User: The target is a type II toxin-antitoxin system RelE/ParE family toxin from Alphaproteobacteria.

Target sequence: MSRELVFTPAALADLEETFWFVAADNPRRARSYVAEIEQACRNLCETPLMGRGRPDLRPNLFIFPLWRRVLIAYELPDNRVDILRVFSGGQDYEAIMSGE

Starting minibinder: IKEELRAFANRNLRKAKKYFKKLGVSKKRIKRLLKSIDKKATKLIDAVKSDSPEVGLAVRSKIYDIIADAQEEVRQ

Modelled complex:
């Protein structure tokens, strides 16, 4: 029932960028911020349809908003949750996901 | 997986060095901090026995903890 969690290289890079962006001002918050994003991704393994399908942007794409500024872009192949990107603000995610 | 984790650790050590430099931390202290971070990260990476993506993510998360702890130590 529970899906395996996989991060693409792009999603891992997004997490690194997010960590260091927040850490510039607040290292404690940077760690908790990334940890909460990771936990939200794990929660998608238990409840994969919490996000909204966005087939208008990309076939099989789901978007889960976390807080006001974080968007988790993912797909649900086989028995996995594939985290494609983690957008943490300032990005035109609709253009990015639709342009593939 | 160990190769990817080693690369991850190396990238973030370089970023940590830049961070400590921006704060004006002495070269001697930066060297000690980076050595400590690297030692702890290497121990975690060497202990990896699984190729599962979830183990890889957990190790990355623990390395972030190590780095954040060092950053907080410097800010105190």

All structures and binding changes here come from computed predictions of each variant's interface, not from measurements.

What happens in the first trial, which changes the binder's aspartate 65 to glutamate and glutamine 71 to tyrosine?

Reply: The pair is predicted to impair binding. Glu65 still touches the target's Arg31 but loses the salt bridge. Tyr71 adds the target's Trp20 to the existing contact with Pro27, while the binder's Glu72 lets go of target Pro27 and Arg28. Either replacement could be responsible. The starting design remains the template, the one each new trial builds on.

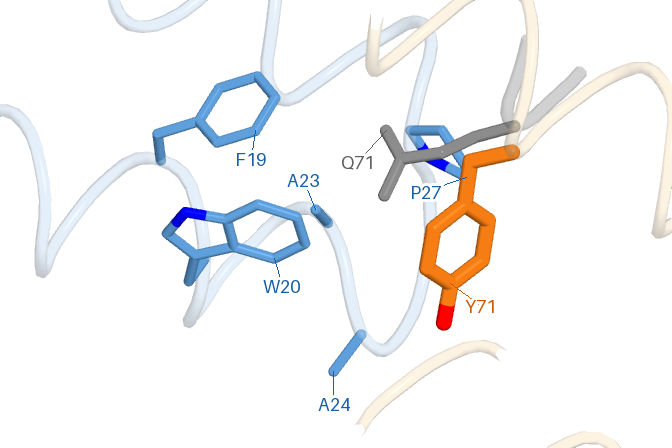
Glutamine 71 to tyrosine, with the old side chain gray, the new one orange, and target residues including Trp20 and Pro27 blue. These views use one predicted model apiece and draw its polar contacts as dashes; the text follows the consensus of the predictions, so the two can differ.

User: What about asparagine 12 to tyrosine?

Reply: It scores far below the template. Asn12, in the binder's first helix, hydrogen-bonds to the target's Trp20. A bulky ring may not fit there, but the variant has no reliable predicted placement to confirm that.

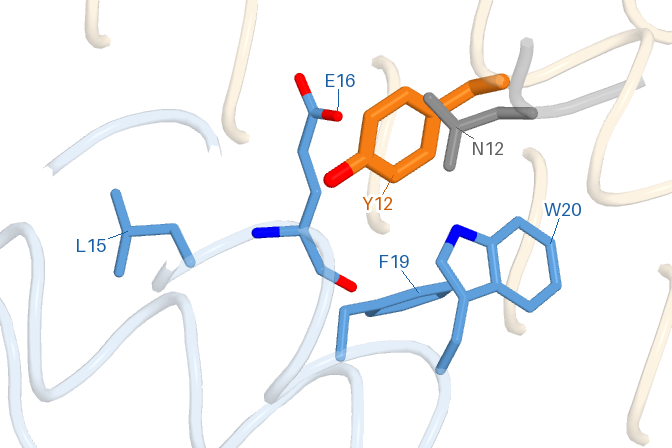
Asparagine 12 to tyrosine, near target Glu16, Phe19 and Trp20.

User: And asparagine 12 to lysine, with glutamine 71 to phenylalanine?

Reply: This is expected to reduce affinity sharply. The original residues meet the target's Trp20 and Pro27, respectively. With both replaced, the binder's position becomes too uncertain to read new contacts or to blame either one.

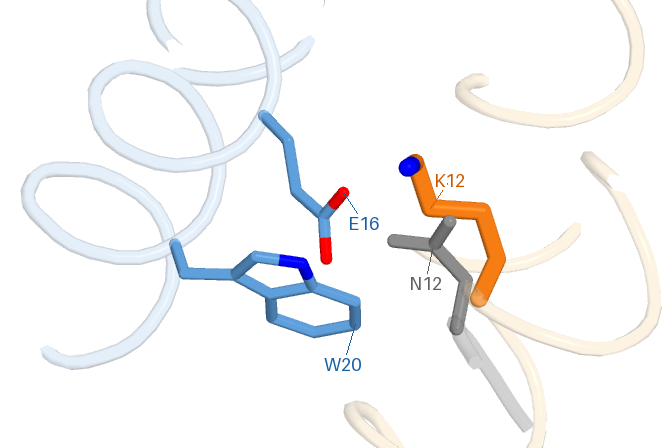
Asparagine 12 to lysine, beside target Glu16 and Trp20.

User: How does arginine 11 to isoleucine fare?

Reply: It underperforms in silico. Arg11 lies against the target's Glu16 and forms a salt bridge with it. The shorter, uncharged isoleucine only grazes that glutamate, and the binder's Tyr64 also loses its hydrogen bond to the Glu16 backbone. Position 11 probably needs enough reach to engage the target.

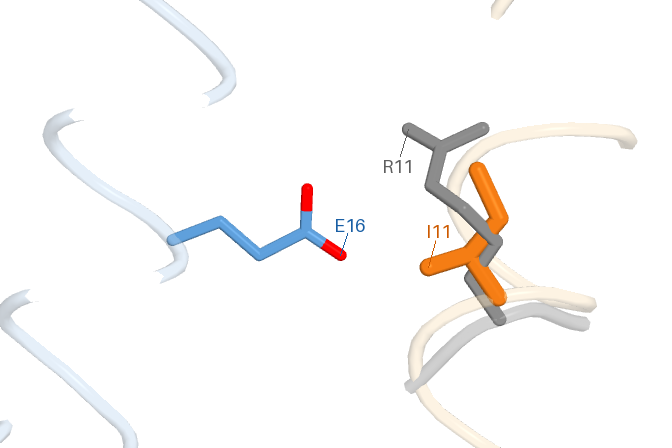
Arginine 11 to isoleucine, opposite target Glu16.

User: What about asparagine 12 to methionine and tyrosine 64 to tryptophan?

Reply: Together they score below the template. Met12 rests on the target's Trp20 without the former hydrogen bond. Trp64, in the third helix, spreads beyond target Phe19 and Val34 to Leu15, Glu16 and Arg31, but gives up the bond to the Glu16 backbone. The binder's Lys15 also loses its salt bridge to Glu16. Broader packing may not repay these polar losses.

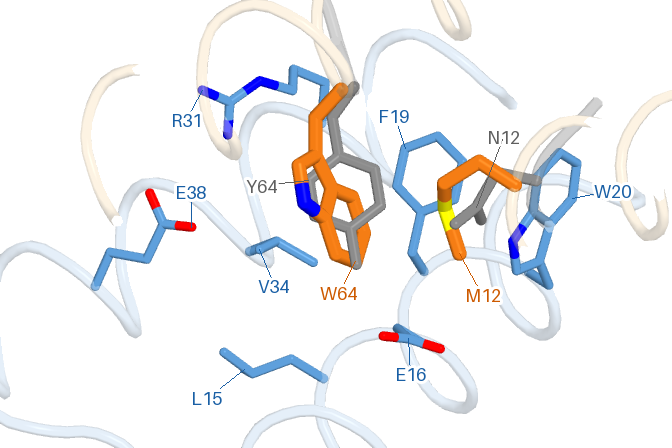
Tyrosine 64 to tryptophan and asparagine 12 to methionine, among target Glu16, Phe19, Trp20 and Val34.

User: And asparagine 12 to glutamine, with glutamate 54 to aspartate?

Reply: Predicted binding is essentially unchanged, so the template stays. Gln12 retains an amide and the hydrogen bond to the target's Trp20, adding another to Glu16 with no evident benefit. Either acid at position 54 only brushes the target's Leu5.

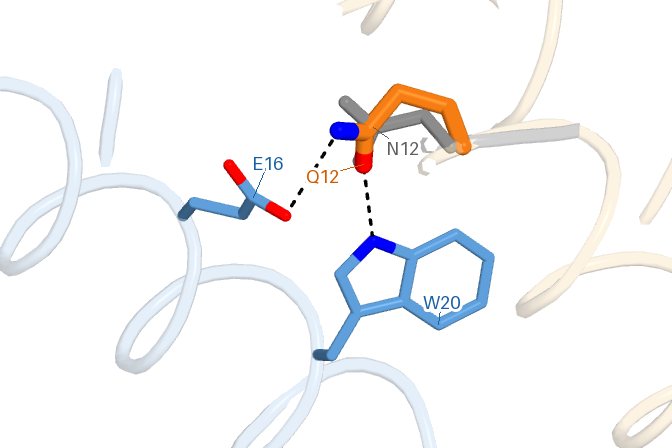
Asparagine 12 to glutamine, with target Glu16 and Trp20.

User: What does glutamine 71 to leucine do?

Reply: It is predicted to improve binding, and it enters the template. Gln71 rested on the target's Pro27, whereas Leu71 meets both Pro27 and Trp20. A compact hydrophobic side chain probably suits these nonpolar rings better than an amide does. The gain comes even though the binder's Tyr64 and Glu72 lose their hydrogen bonds to the target backbone.

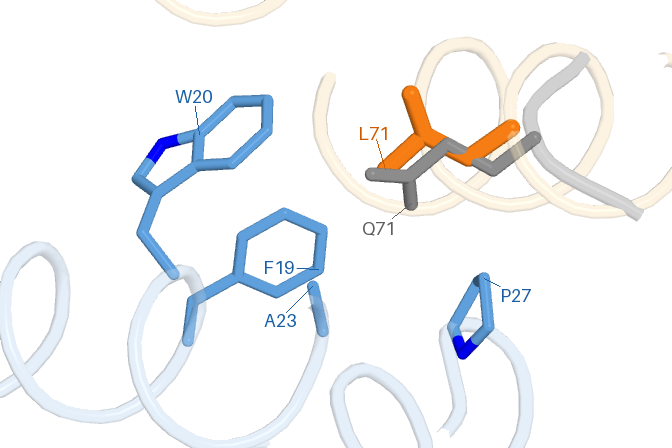
Glutamine 71 to leucine, among target Phe19, Trp20, Ala23 and Pro27.

User: What about alanine 16 to arginine and glutamate 72 to arginine?

Reply: That variant underperforms badly in silico. In the template, Ala16 lightly touches the target's Trp20, and Glu72 skims target Pro27 and Arg28. Arginine could crowd the first site or repel Arg28 at the second, but no dependable complex emerges to test either idea.

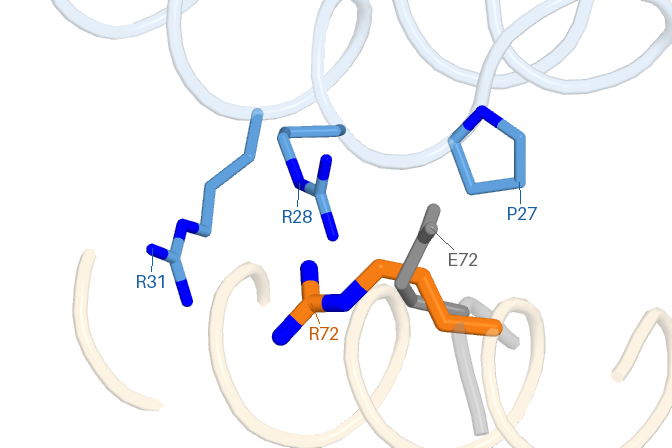
Glutamate 72 to arginine, near target Pro27, Arg28 and Arg31.

User: And alanine 41 to glutamine, with tyrosine 64 to phenylalanine?

Reply: These are expected to enhance affinity, and both are carried forward. Position 41, in the second helix, makes no lasting target contact before or after. Phe64 keeps target Phe19 and Val34 and now leans on Glu16. Nearby, the binder's Arg11 and Asn12 settle against target Glu16 and Trp20, while its Tyr19 shifts from Trp20 to Ala24. The interface location makes Phe64 a plausible cause, but the trial does not isolate it.

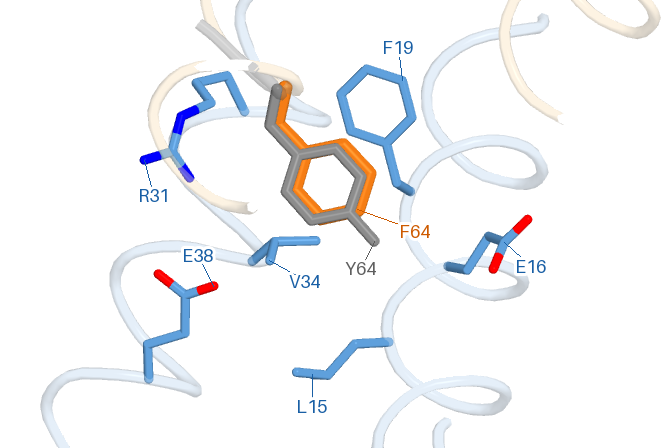
Tyrosine 64 to phenylalanine, surrounded by target Glu16, Phe19, Arg31 and Val34.

User: How about aspartate 65 to tryptophan and glutamate 72 to lysine?

Reply: They are predicted to impair binding severely. Trp65 stays against the target's Arg31 but cannot form the salt bridge, and Lys72 presses on target Arg28, which the glutamate only skimmed. Removing two acids and adding a positive charge beside these arginines is probably a poor electrostatic match.

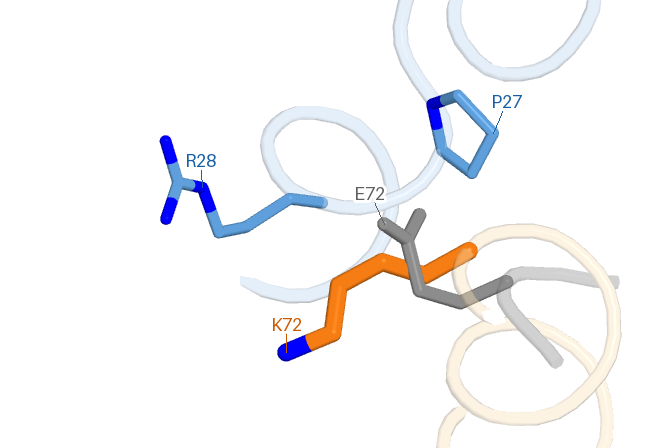
Glutamate 72 to lysine, beside target Pro27 and Arg28.

User: What about serine 61 to asparagine and arginine 75 to asparagine?

Reply: The pair scores about level with the template and is not kept. Asn61 preserves the hydrogen bond to the target's Glu38, though its backbone no longer bonds to Arg31. Asn75 loses the bond to the target's Asp25 backbone and scarcely reaches Pro27. New contacts, including a hydrogen bond from binder Arg60 to the target's Leu12 backbone, may compensate.

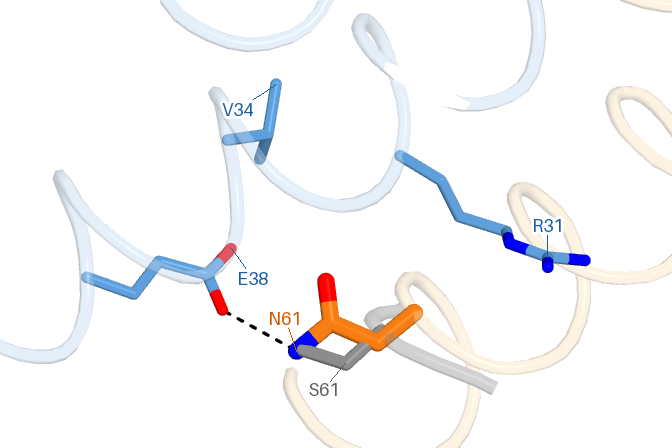
Serine 61 to asparagine, facing target Arg31, Val34 and Glu38.

User: And arginine 75 to leucine?

Reply: This is expected to reduce affinity greatly. Leu75 still lies on the target's Pro27, but the hydrogen bond to the Asp25 backbone disappears, as does a salt bridge from binder Glu54 to target Arg42. The asparagine variant lost both as well with little net effect, so those contacts do not explain the drop. This position may simply prefer a polar side chain.

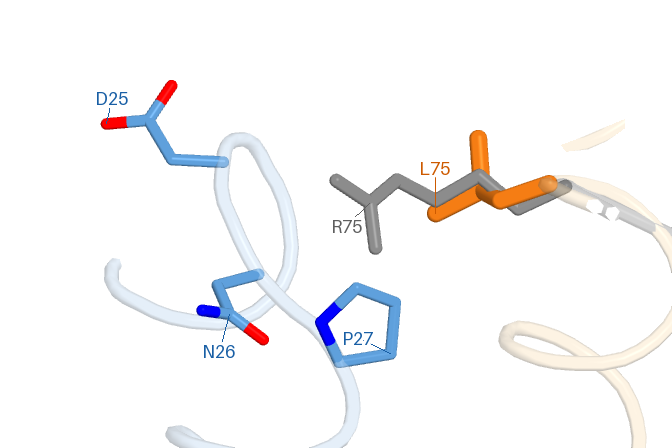
Arginine 75 to leucine, by target Asp25, Asn26 and Pro27.

User: What happens with leucine 57 to aspartate and leucine 71 to methionine?

Reply: The design scores far below the template. Met71 extends its contacts from target Trp20 and Pro27 to Phe19 and Ala23. Asp57 still meets the target's Phe7, but puts a charge where leucine offered a nonpolar surface. Shielding that charge from water could be costly, although neither replacement is tested alone.

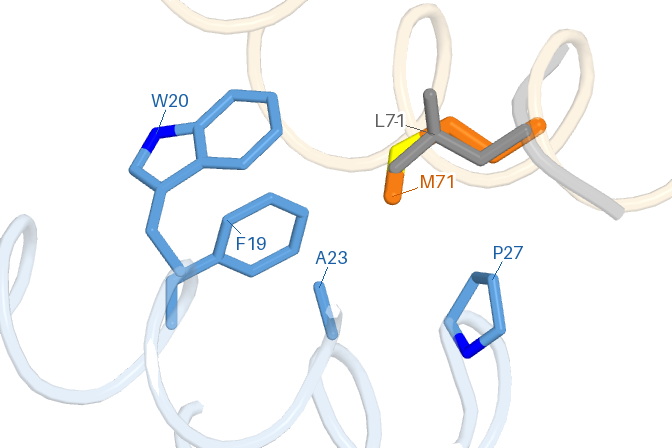
Leucine 71 to methionine, with target Phe19, Trp20, Ala23 and Pro27.

User: What about arginine 11 to tyrosine and phenylalanine 64 to tyrosine?

Reply: This combination outperforms the template in silico and takes its place. Tyr11 gives up the salt bridge to the target's Glu16 but lies against both Glu16 and Trp20, and the binder's Arg60 now pairs with that glutamate. Tyr64 regains its hydrogen bond to the Glu16 backbone and contacts target Phe19, Arg31 and Val34. A ring at position 11 may supply the reach isoleucine lacked, but the credit belongs to the pair.

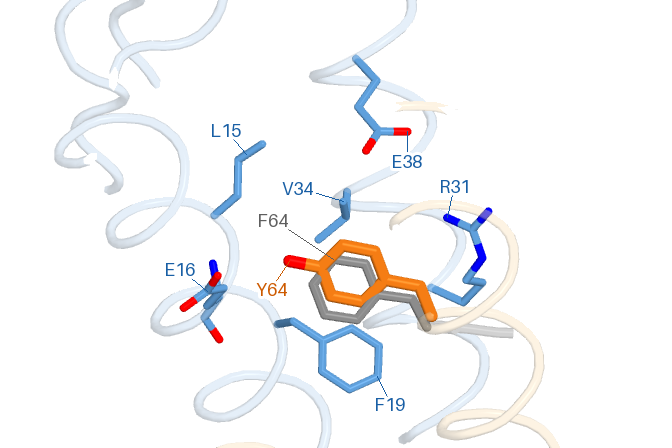
Phenylalanine 64 to tyrosine, amid target Glu16, Phe19, Arg31 and Val34.

User: And phenylalanine 8 to lysine, with tyrosine 19 to leucine?

Reply: They are predicted to impair binding heavily. Lys8 keeps phenylalanine's contact with the target's Glu16 and adds a salt bridge, while Leu19 touches target Ala24 as tyrosine did. However, the binder's Tyr11 comes off target Trp20, and its Leu57 off Leu5. The two aromatic residues may help seat the binder, though their direct contacts do not account for the loss.

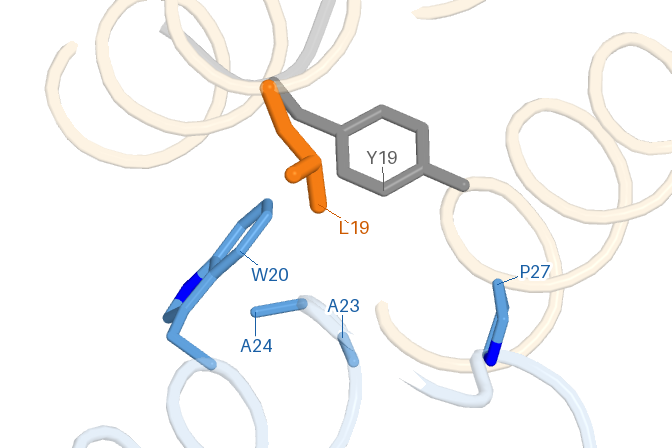
Tyrosine 19 to leucine, near target Trp20, Ala23 and Ala24.

User: How do aspartate 65 to tyrosine and alanine 68 to glutamate fare?

Reply: They underperform in silico. Tyr65 trades the salt bridge with the target's Arg31 for a hydrogen bond. Glu68 forms salt bridges with target Arg28 and Arg31 but loses alanine's contact with Phe19. Further along the helix, binder Pro53 and Leu57 lose target Val6 and Leu5. The larger side chains may shift the helix enough to outweigh the new charge pairs.

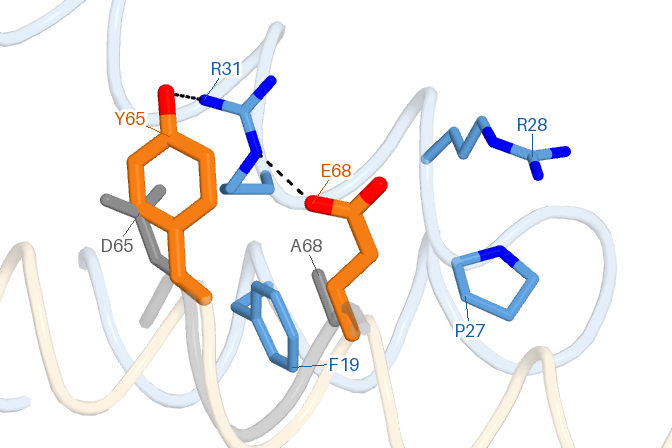
Alanine 68 to glutamate and aspartate 65 to tyrosine, opposite target Phe19, Arg28 and Arg31.

User: What about tyrosine 64 to phenylalanine and aspartate 65 to glycine?

Reply: Expected affinity hardly moves, and the template is retained. Phe64 holds on to target Phe19 and Val34 and touches Glu16 without the backbone hydrogen bond. Gly65 loses the salt bridge and nearly all contact with the target's Arg31, while binder Ser61 gains a hydrogen bond to target Glu38. Neither the hydroxyl nor the salt bridge seems essential, though opposing effects could cancel.

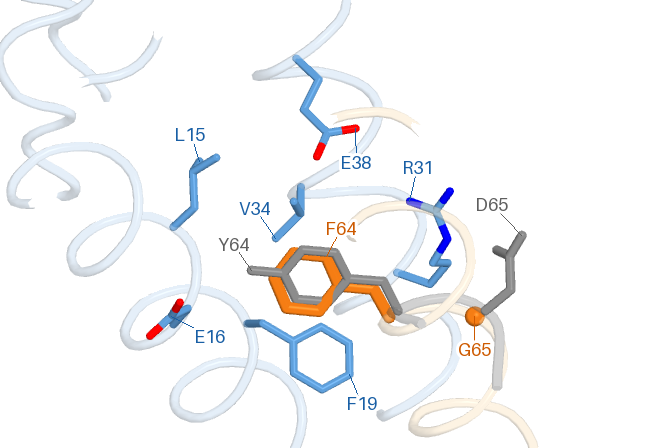
Tyrosine 64 to phenylalanine and aspartate 65 to glycine, with target Phe19, Arg31, Val34 and Glu38.

User: And tyrosine 64 to histidine?

Reply: It scores far below the template. His64 hydrogen-bonds to the target's Glu16 and touches Phe19, but no longer reaches Arg31 or Val34. The binder's Tyr11 also loses its packing against the target, and its Arg60 the salt bridge to Glu16. The smaller, more polar ring probably fills this partly hydrophobic site poorly.

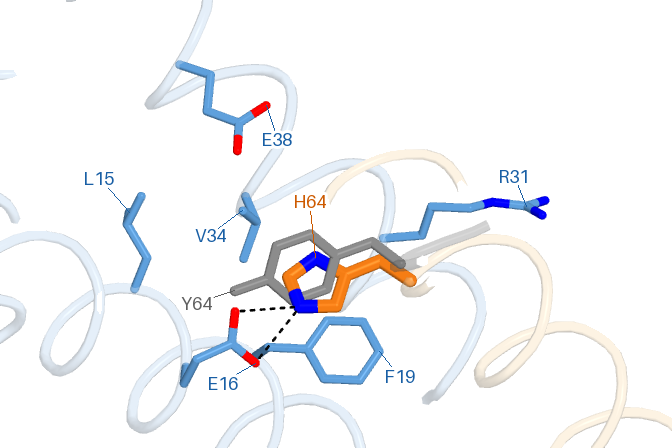
Tyrosine 64 to histidine, among target Glu16, Phe19, Arg31 and Val34.

User: Which design is best overall, and what does this target want?

Reply: The best carries arginine 11 to tyrosine, alanine 41 to glutamine and glutamine 71 to leucine, with position 64 back at tyrosine. It scores far above the starting design, and its interface is predicted with confidence.

Final sequence: IKEELRAFANYNLRKAKKYFKKLGVSKKRIKRLLKSIDKKQTKLIDAVKSDSPEVGLAVRSKIYDIIADALEEVRQ

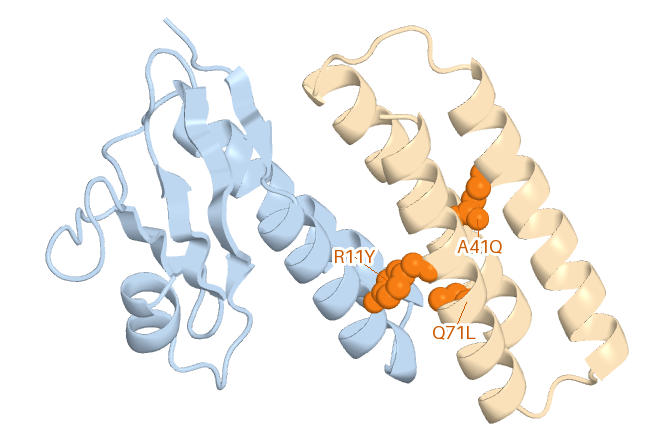
The whole final complex, with the target pale blue, the binder pale orange and side chains that differ from the start as orange spheres.

The predictions favor nonpolar cover for the target's Phe19, Trp20, Pro27 and Val34, supplied by the binder's Tyr64, Ile67, Ala68 and Leu71. Leucine at 71 is the one gain traced to a single replacement. Position 64 accepts tyrosine or phenylalanine, while histidine fares much worse.

Around the target's Glu16 and Trp20, they favor a far-reaching side chain such as tyrosine or arginine at binder position 11, and an amide at 12. Binder position 75, beside target Pro27, appears to prefer a polar residue. Paired trials also suggest keeping the binder's Phe8 and Tyr19 aromatic, Leu57 hydrophobic and Ala68 small.

The predictions disfavor isoleucine at 11, tyrosine at 12 and leucine at 75. On paired evidence, they also argue against a positive charge at 72, facing the target's Arg28. Extra salt bridges or broader contacts do not by themselves improve predicted binding, particularly when existing packing is lost.